# Fitting a helical minibinder to the glycine cleavage system H protein

The surface this binder covers on the bacterial glycine cleavage system H protein is a small hydrophobic patch, made of two valines and a phenylalanine. Acidic side chains and exposed loop backbone surround it. The binder is a 65-residue miniprotein that lays two helices across the site.

Target sequence: MNLPKELRYTEEHEWIEKLDGNKVRIGITDHAQSELGDIVFVELPEADAEVTANEPFGSVESVKTVSELYSPVSGKVLEVNAELEESPENVNDSPYGEGWMIVVEMSDPAQYDQLLSAEEYEKSVNS

Starting binder: SELEELIEEIMLTMMKEFFKALFELLERAESEADKEFIKSMMEAFRGLFREFRAEFNEYKRRKAQ

The predicted pose of the binder on its target:
Amino acid sequence: MNLPKELRYTEEHEWIEKLDGNKVRIGITDHAQSELGDIVFVELPEADAEVTANEPFGSVESVKTVSELYSPVSGKVLEVNAELEESPENVNDSPYGEGWMIVVEMSDPAQYDQLLSAEEYEKSVNS
Amino acid sequence: SELEELIEEIMLTMMKEFFKALFELLERAESEADKEFIKSMMEAFRGLFREFRAEFNEYKRRKAQ
Repeated sequence: MNLPKELRYTEEHEWIEKLDGNKVRIGITDHAQSELGDIVFVELPEADAEVTANEPFGSVESVKTVSELYSPVSGKVLEVNAELEESPENVNDSPYGEGWMIVVEMSDPAQYDQLLSAEEYEKSVNS
Repeated sequence: SELEELIEEIMLTMMKEFFKALFELLERAESEADKEFIKSMMEAFRGLFREFRAEFNEYKRRKAQ
């Protein structure tokens, strides 16, 4: 399973990359994009929107289904990947790279420490 | 099944080609009125896609019974 060790994860299949300061980058895992199939639409919040830990911040739609995206942390959206409007397949092709979704400035950095390691996430997928 | 996989491929191909064309039109649009019309076409097509997916999922559900 392709799970970068330096990332943190949720049971809802989001990955979280720690950036400088209290900023994090968020997307969905390689496992999640594989299970969803070909993604045709990604709905993301606007910059400056507030997100809340464990609440939806957007959605992904595939040819098969719709899945909500849950924020791993609370904070303010600093950046949104605008390329996903034209190229939603980046989520399939490069989930940890060009398939990133939002950057959030955390309002409660302690939430990051509660997220799953790659090993813990892998166990949750395999159980 | 092979039929279900083919239908999924057709749905995906239609979405990719249609939206590719609409985004090219949107980039070339000169007025806000033209941009709004193209965006309304995108929204209408998303609605049609969701209806096709719903019908396809219902078909799959009935077949699995």

All structures and outcomes here come from computational prediction, not measurement. Each variant is built from, and compared with, the best design so far, called the incumbent. Residues belong to the binder unless marked as the target's.

## 1. F19G, F49Y, R50W

F19 and F49 rest on the target's hydrophobic patch, while R50 forms salt bridges with target E43 and E61. Does replacing all three gain or lose affinity?

Prediction: It loses affinity. No reliable pose emerges. Removing an aromatic ring and two salt bridges could explain the loss, but the effects cannot be separated.

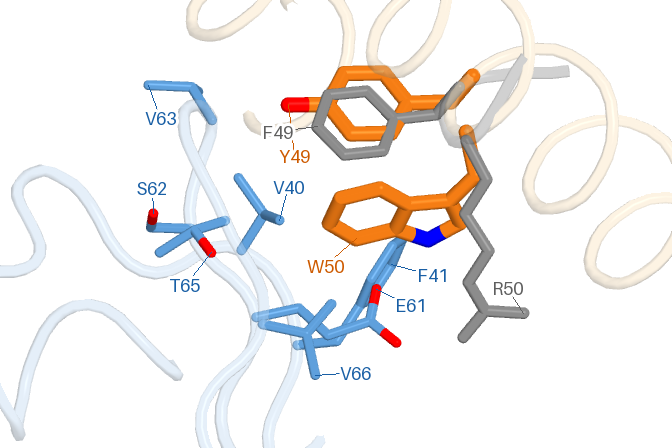
F49Y and R50W overlaid on the earlier pose near target F41 and E61, with old side chains gray, new ones orange and target residues blue. The close-ups each come from a single predicted structure, whose polar contacts are dashed; the description keeps to bonds found in a majority of the models.

## 2. K16R

K16, on the first helix, has no stable contact with the target. Is arginine expected to increase affinity?

Prediction: No change is expected, so the incumbent stays. R16 hydrogen-bonds to the backbone of target I39, but R50 loses its salt bridge to target E43, perhaps offsetting the gain.

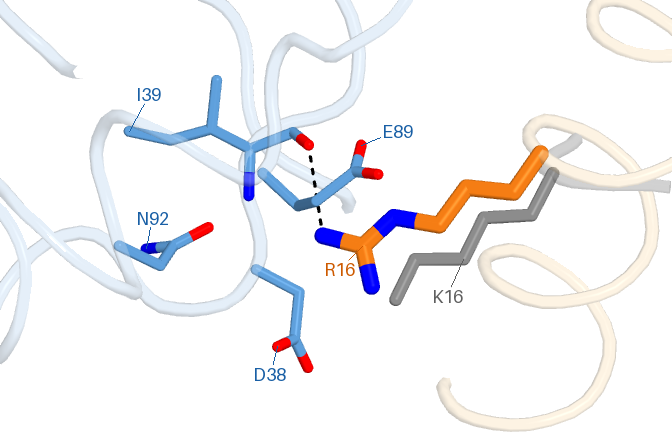
K16R beside target D38, I39, E89 and N92.

## 3. R46W, F49I, R50Y, N57E

On the second helix, R46 and F49 cover target F41, R50 pairs with two target glutamates, and N57 bonds to the backbone of target K64. True or false: these substitutions favor binding.

Prediction: False; they disfavor it. The binder's placement becomes uncertain. Losing two positive charges and adding a negative one probably suits this acidic surface poorly.

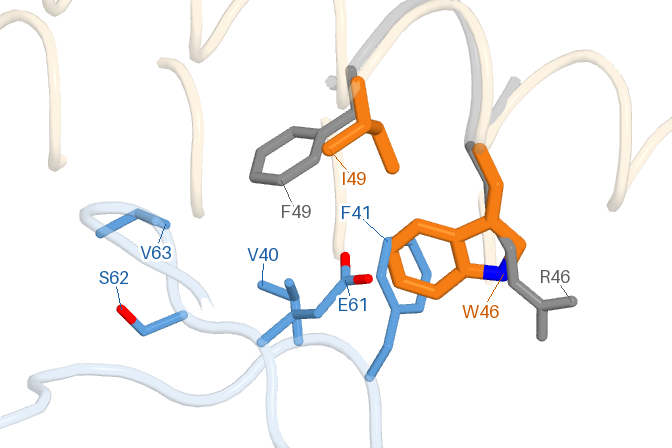
R46W and F49I overlaid on the earlier pose near target V40, F41 and V63.

## 4. R46K

R46 leans on target F41 without forming a salt bridge. Does lysine make a stronger binder, a weaker one, or no difference?

Prediction: A stronger binder, and the new incumbent. K46 keeps that contact and adds a salt bridge to target E43, while R50 also reaches target F41. The shorter side chain seems to place its charge better.

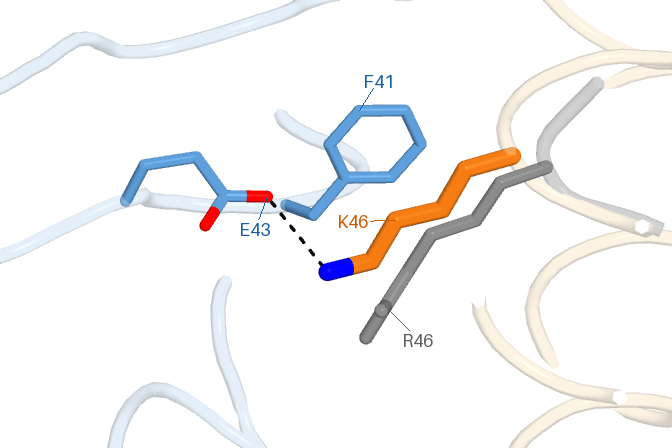
R46K beside target F41 and E43.

## 5. L12E, R53A

L12 touches target D38 and V63. R53 pairs with target E61 and hydrogen-bonds to the backbone of target S62 and T65. Does affinity rise or fall when both are replaced?

Prediction: It falls sharply. There is no dependable pose, but alanine cannot supply arginine's polar network, and E12 may repel target D38.

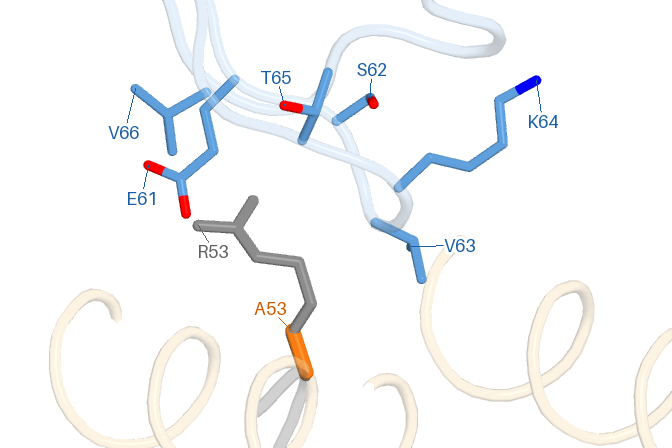
R53A beside target residues E61 through V66.

## 6. K16R, M42K

Neither K16 nor M42, on the second helix, holds a steady contact. Should this pair increase affinity?

Prediction: Yes, and both carry forward. R16 bonds to the backbone of target I39 and forms a salt bridge with target E89, while K42 pairs with target E85. Engaging the acidic rim probably helps. K16R was neutral in an earlier background, but M42K is never tested alone, so the credit stays shared.

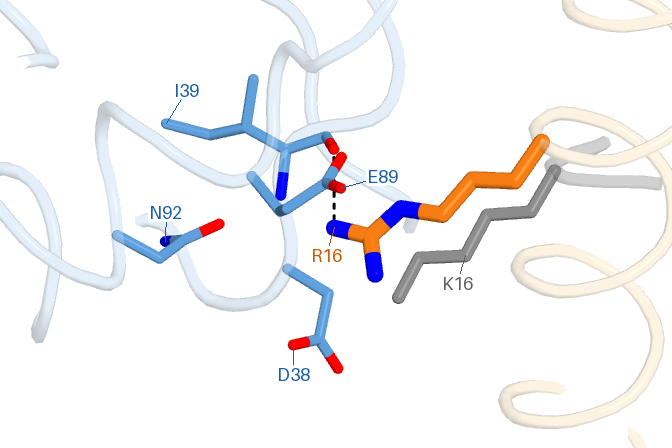
K16R with target I39, E89 and N92.

## 7. F23W, K42I, R50M, R53K

F23 lies against target E85 and E86, and K42, R50 and R53 all make salt bridges. True or false: this variant favors binding.

Prediction: False; binding is strongly disfavored. No clear pose is found. Two positive charges disappear, and lysine probably cannot reproduce the several hydrogen bonds of R53.

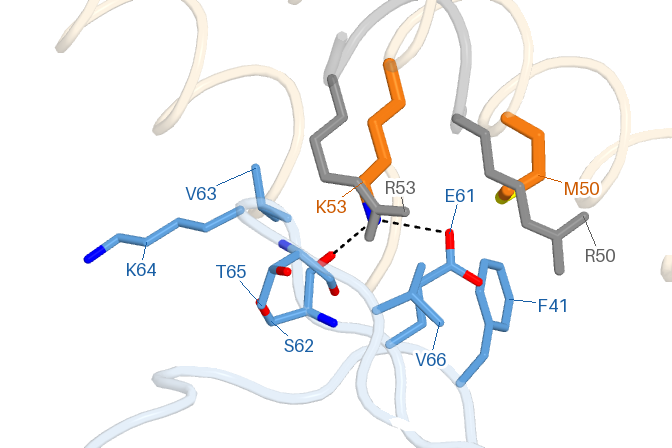
R53K and R50M near target F41, E61 and S62.

## 8. L12Y

L12 sits against target D38 and V63. Is the tyrosine variant stronger, weaker or unchanged?

Prediction: Unchanged, and leucine stays. Y12 keeps target D38 and trades target V63 for V40, apparently an even exchange.

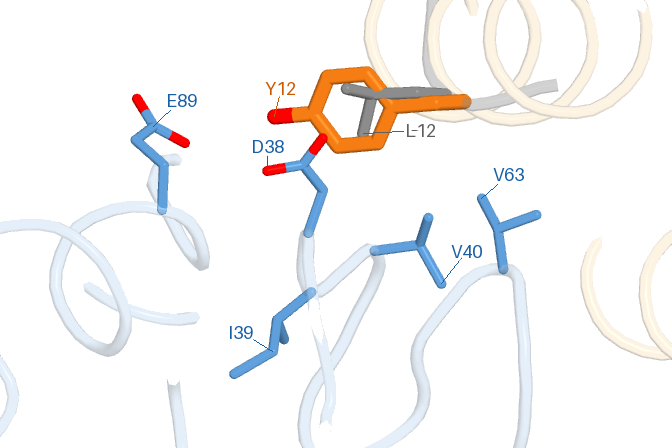
L12Y beside target D38, V40 and V63.

## 9. K46Y

K46 touches target F41 and pairs with target E43. Does tyrosine gain or lose affinity?

Prediction: It loses a great deal, leaving no trustworthy pose. The missing salt bridge is probably only part of the reason, since arginine held a pose without one. Positive charge or flexibility may matter in itself.

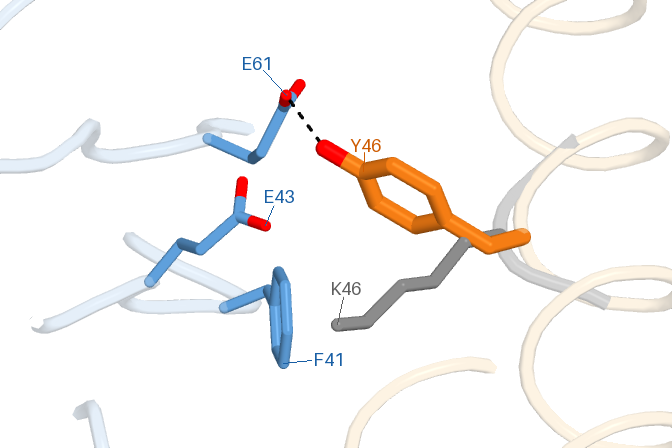
K46Y near target F41, E43 and E61.

## 10. R16N, K46V, R53Y

R16, K46 and R53 pair with target E89, E43 and E61, respectively. Is replacing them expected to raise affinity?

Prediction: No; a large decrease is expected. The binder docks differently, with N16 grazing target S62 through K64, V46 on target D38, and Y53 against target V40, F41 and E61. The three charges may have helped set its orientation.

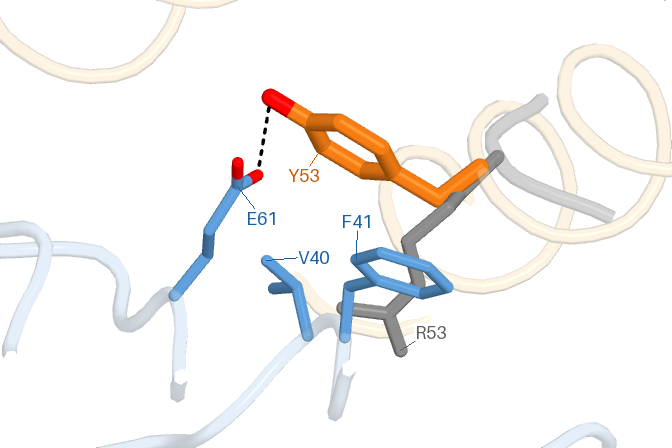
R53Y near target V40, F41 and E61, with the earlier binder overlaid on the variant's pose.

## 11. M15A, F23V, E32G

M15 covers target V40 and F41, F23 meets target E85 and E86, and E32 has no regular partner. True or false: these substitutions favor binding.

Prediction: False, by a wide margin. The pose is unresolved. Smaller side chains may leave gaps, and glycine may loosen the second helix, but neither cause is isolated.

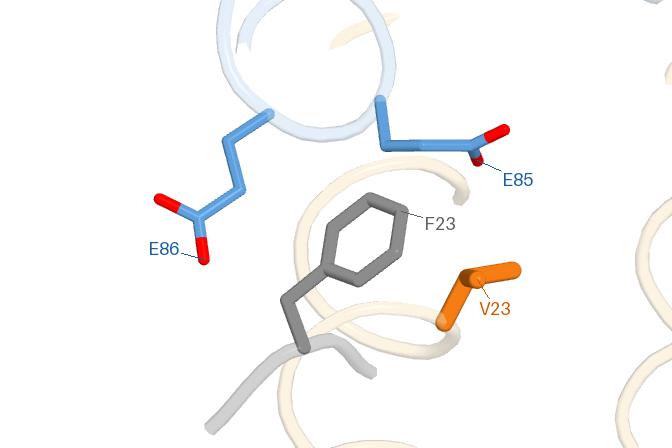
F23V overlaid on the earlier pose beside target E85 and E86.

## 12. M15K

M15 lies on target V40 and F41. Does lysine make the binder stronger, weaker or no different?

Prediction: Much weaker. No convincing pose remains, plausibly because burying a charge against the hydrophobic patch is costly.

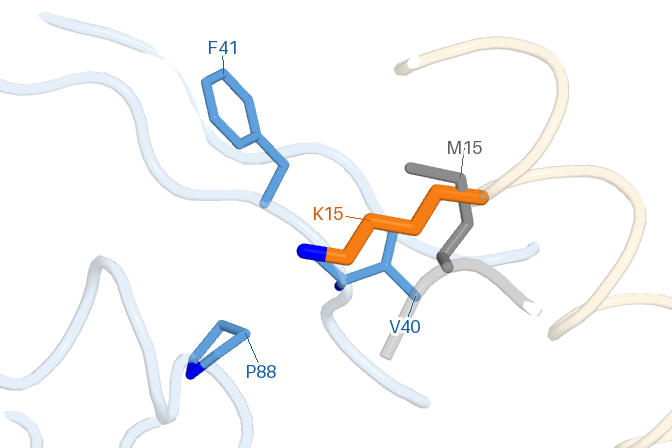
M15K near target V40, F41 and P88.

## 13. F19M, F23V, E27R, F56Y

F19 contacts target F41, and F23 contacts target E85 and E86. E27 and F56 have no steady partners. Is affinity gained or lost?

Prediction: It is gained, and all four join the incumbent. R27 forms a salt bridge with target E86, V23 keeps its predecessor's contacts, M19 only brushes the target, and Y56 remains unengaged. Reversing a charge beside the acidic rim is a plausible contributor, though not tested alone.

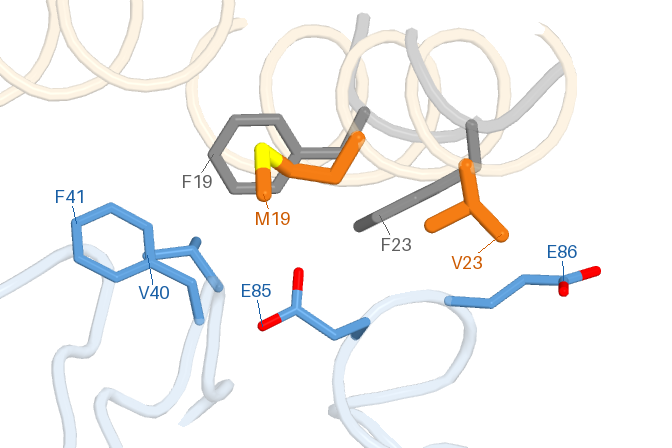
F23V and F19M near target V40, F41, E85 and E86.

## 14. R27K

R27 pairs with target E86. Should lysine increase affinity?

Prediction: No; a decrease is expected. K27 hardly reaches target E86. With the charge unchanged, arginine's extra length and broader tip probably make the difference.

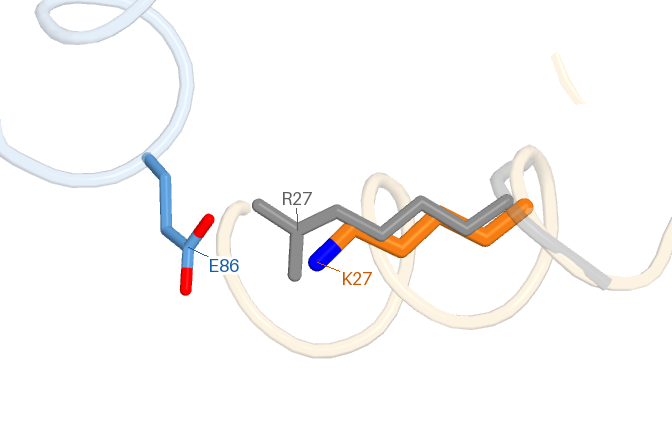
R27K beside target E86.

## 15. M11V, R16N, V23N

M11 touches target V63, R16 engages target I39, E89 and N92, and V23 meets target E85 and E86. True or false: this trio favors binding.

Prediction: False; it is strongly unfavorable. The binder shifts, taking N16 to target D38 and V63 and N23 to target V40 and P88, while positions 8, 11 and 12 lose their contacts. The asparagines' new hydrogen bonds apparently cannot compensate.

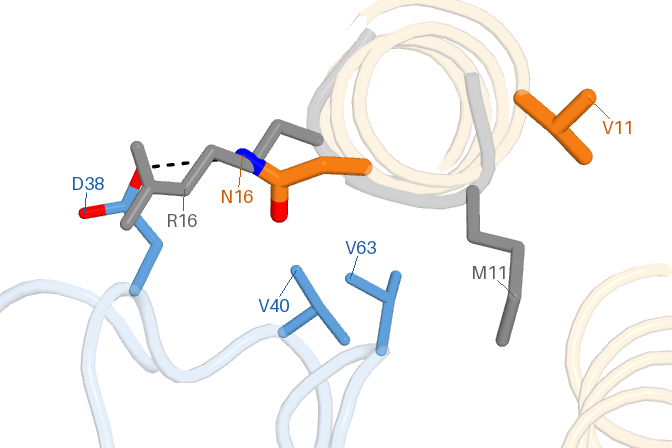
R16N and M11V near target D38, V40 and V63, with the earlier binder overlaid on the variant's pose.

## 16. L12A, M15A, F52L

L12 rests on target D38 and V63, M15 rests on target V40 and F41, and F52 makes no lasting contact. Stronger binder, weaker binder or no change?

Prediction: Stronger, making this the incumbent. A12 still touches target D38, and A15 keeps both partners. M19 and F45 now meet target F41, and F49 meets target V63, so the smaller residues may let their neighbors settle closer. M15A and F23V both appeared in variant 11, suggesting that its loss depended on context or on E32G.

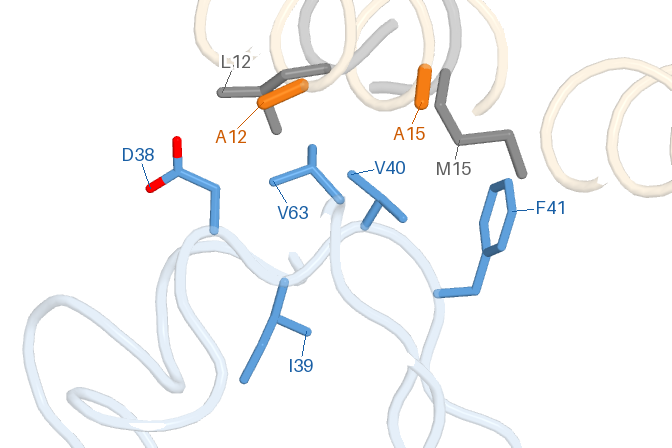
L12A and M15A near target D38, V40, F41 and V63.

## 17. K46W, F49Y, N57K

K46 engages target F41 and E43, F49 spans the hydrophobic patch, and N57 bonds to the backbone of target K64. Does this variant gain or lose affinity?

Prediction: It loses heavily, with no reliable pose. The ring at 46 recalls K46Y, though a buried hydroxyl at 49 or a lost hydrogen bond at 57 could also contribute.

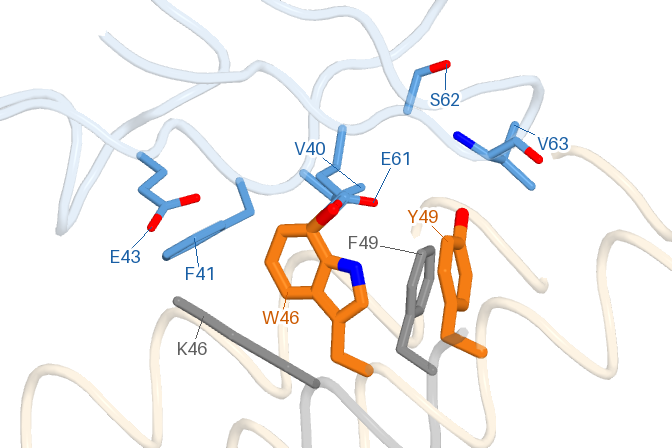
F49Y and K46W near target V40, F41, E43 and V63.

## 18. T13E, E17S, S31G, E36A

None of these residues, spread over both helices and the connecting loop, steadily touches the target. Is an increase in affinity expected?

Prediction: No change is expected, and the incumbent stands. The replacements make no stable contacts either, which likely explains the result.

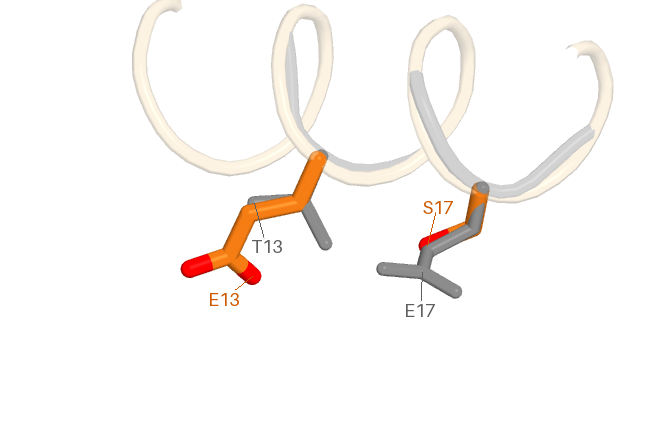
T13E and E17S, with no target residue close enough to draw.

## What this target wants

The best design is variant 16, predicted to bind far better than the start. It carries L12A, M15A, K16R, F19M, F23V, E27R, M42K, R46K, F52L and F56Y.

Final binder: SELEELIEEIMATMAREFMKALVELLRRAESEADKEFIKSMKEAFKGLFRELRAEYNEYKRRKAQ

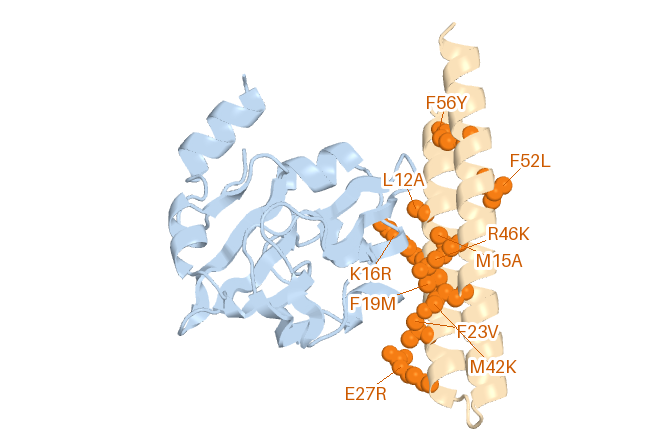
The final complex, with the target pale blue, the binder pale orange and side chains that differ from the start as orange spheres.

The predictions favor a nonpolar center over target V40, F41 and V63, supplied by A15, M19, F45 and F49. Bulk is not needed everywhere: alanines at 12 and 15 and valine at 23 all fit the best design.

Around that center, they favor positive charges with the right reach. Lysine beats arginine at 46, facing target E43, while arginine beats lysine at 27, facing target E86. K42 pairs with target E85, and R50 and R53 with target E61. R16, R53 and N57 add hydrogen bonds to the target's backbone.

The clearest things to avoid are lysine at 15 and an aromatic ring at 46. Every variant that alters F49, R50, R53 or N57 also has weaker predicted binding, so keeping them is prudent, although none is tested alone.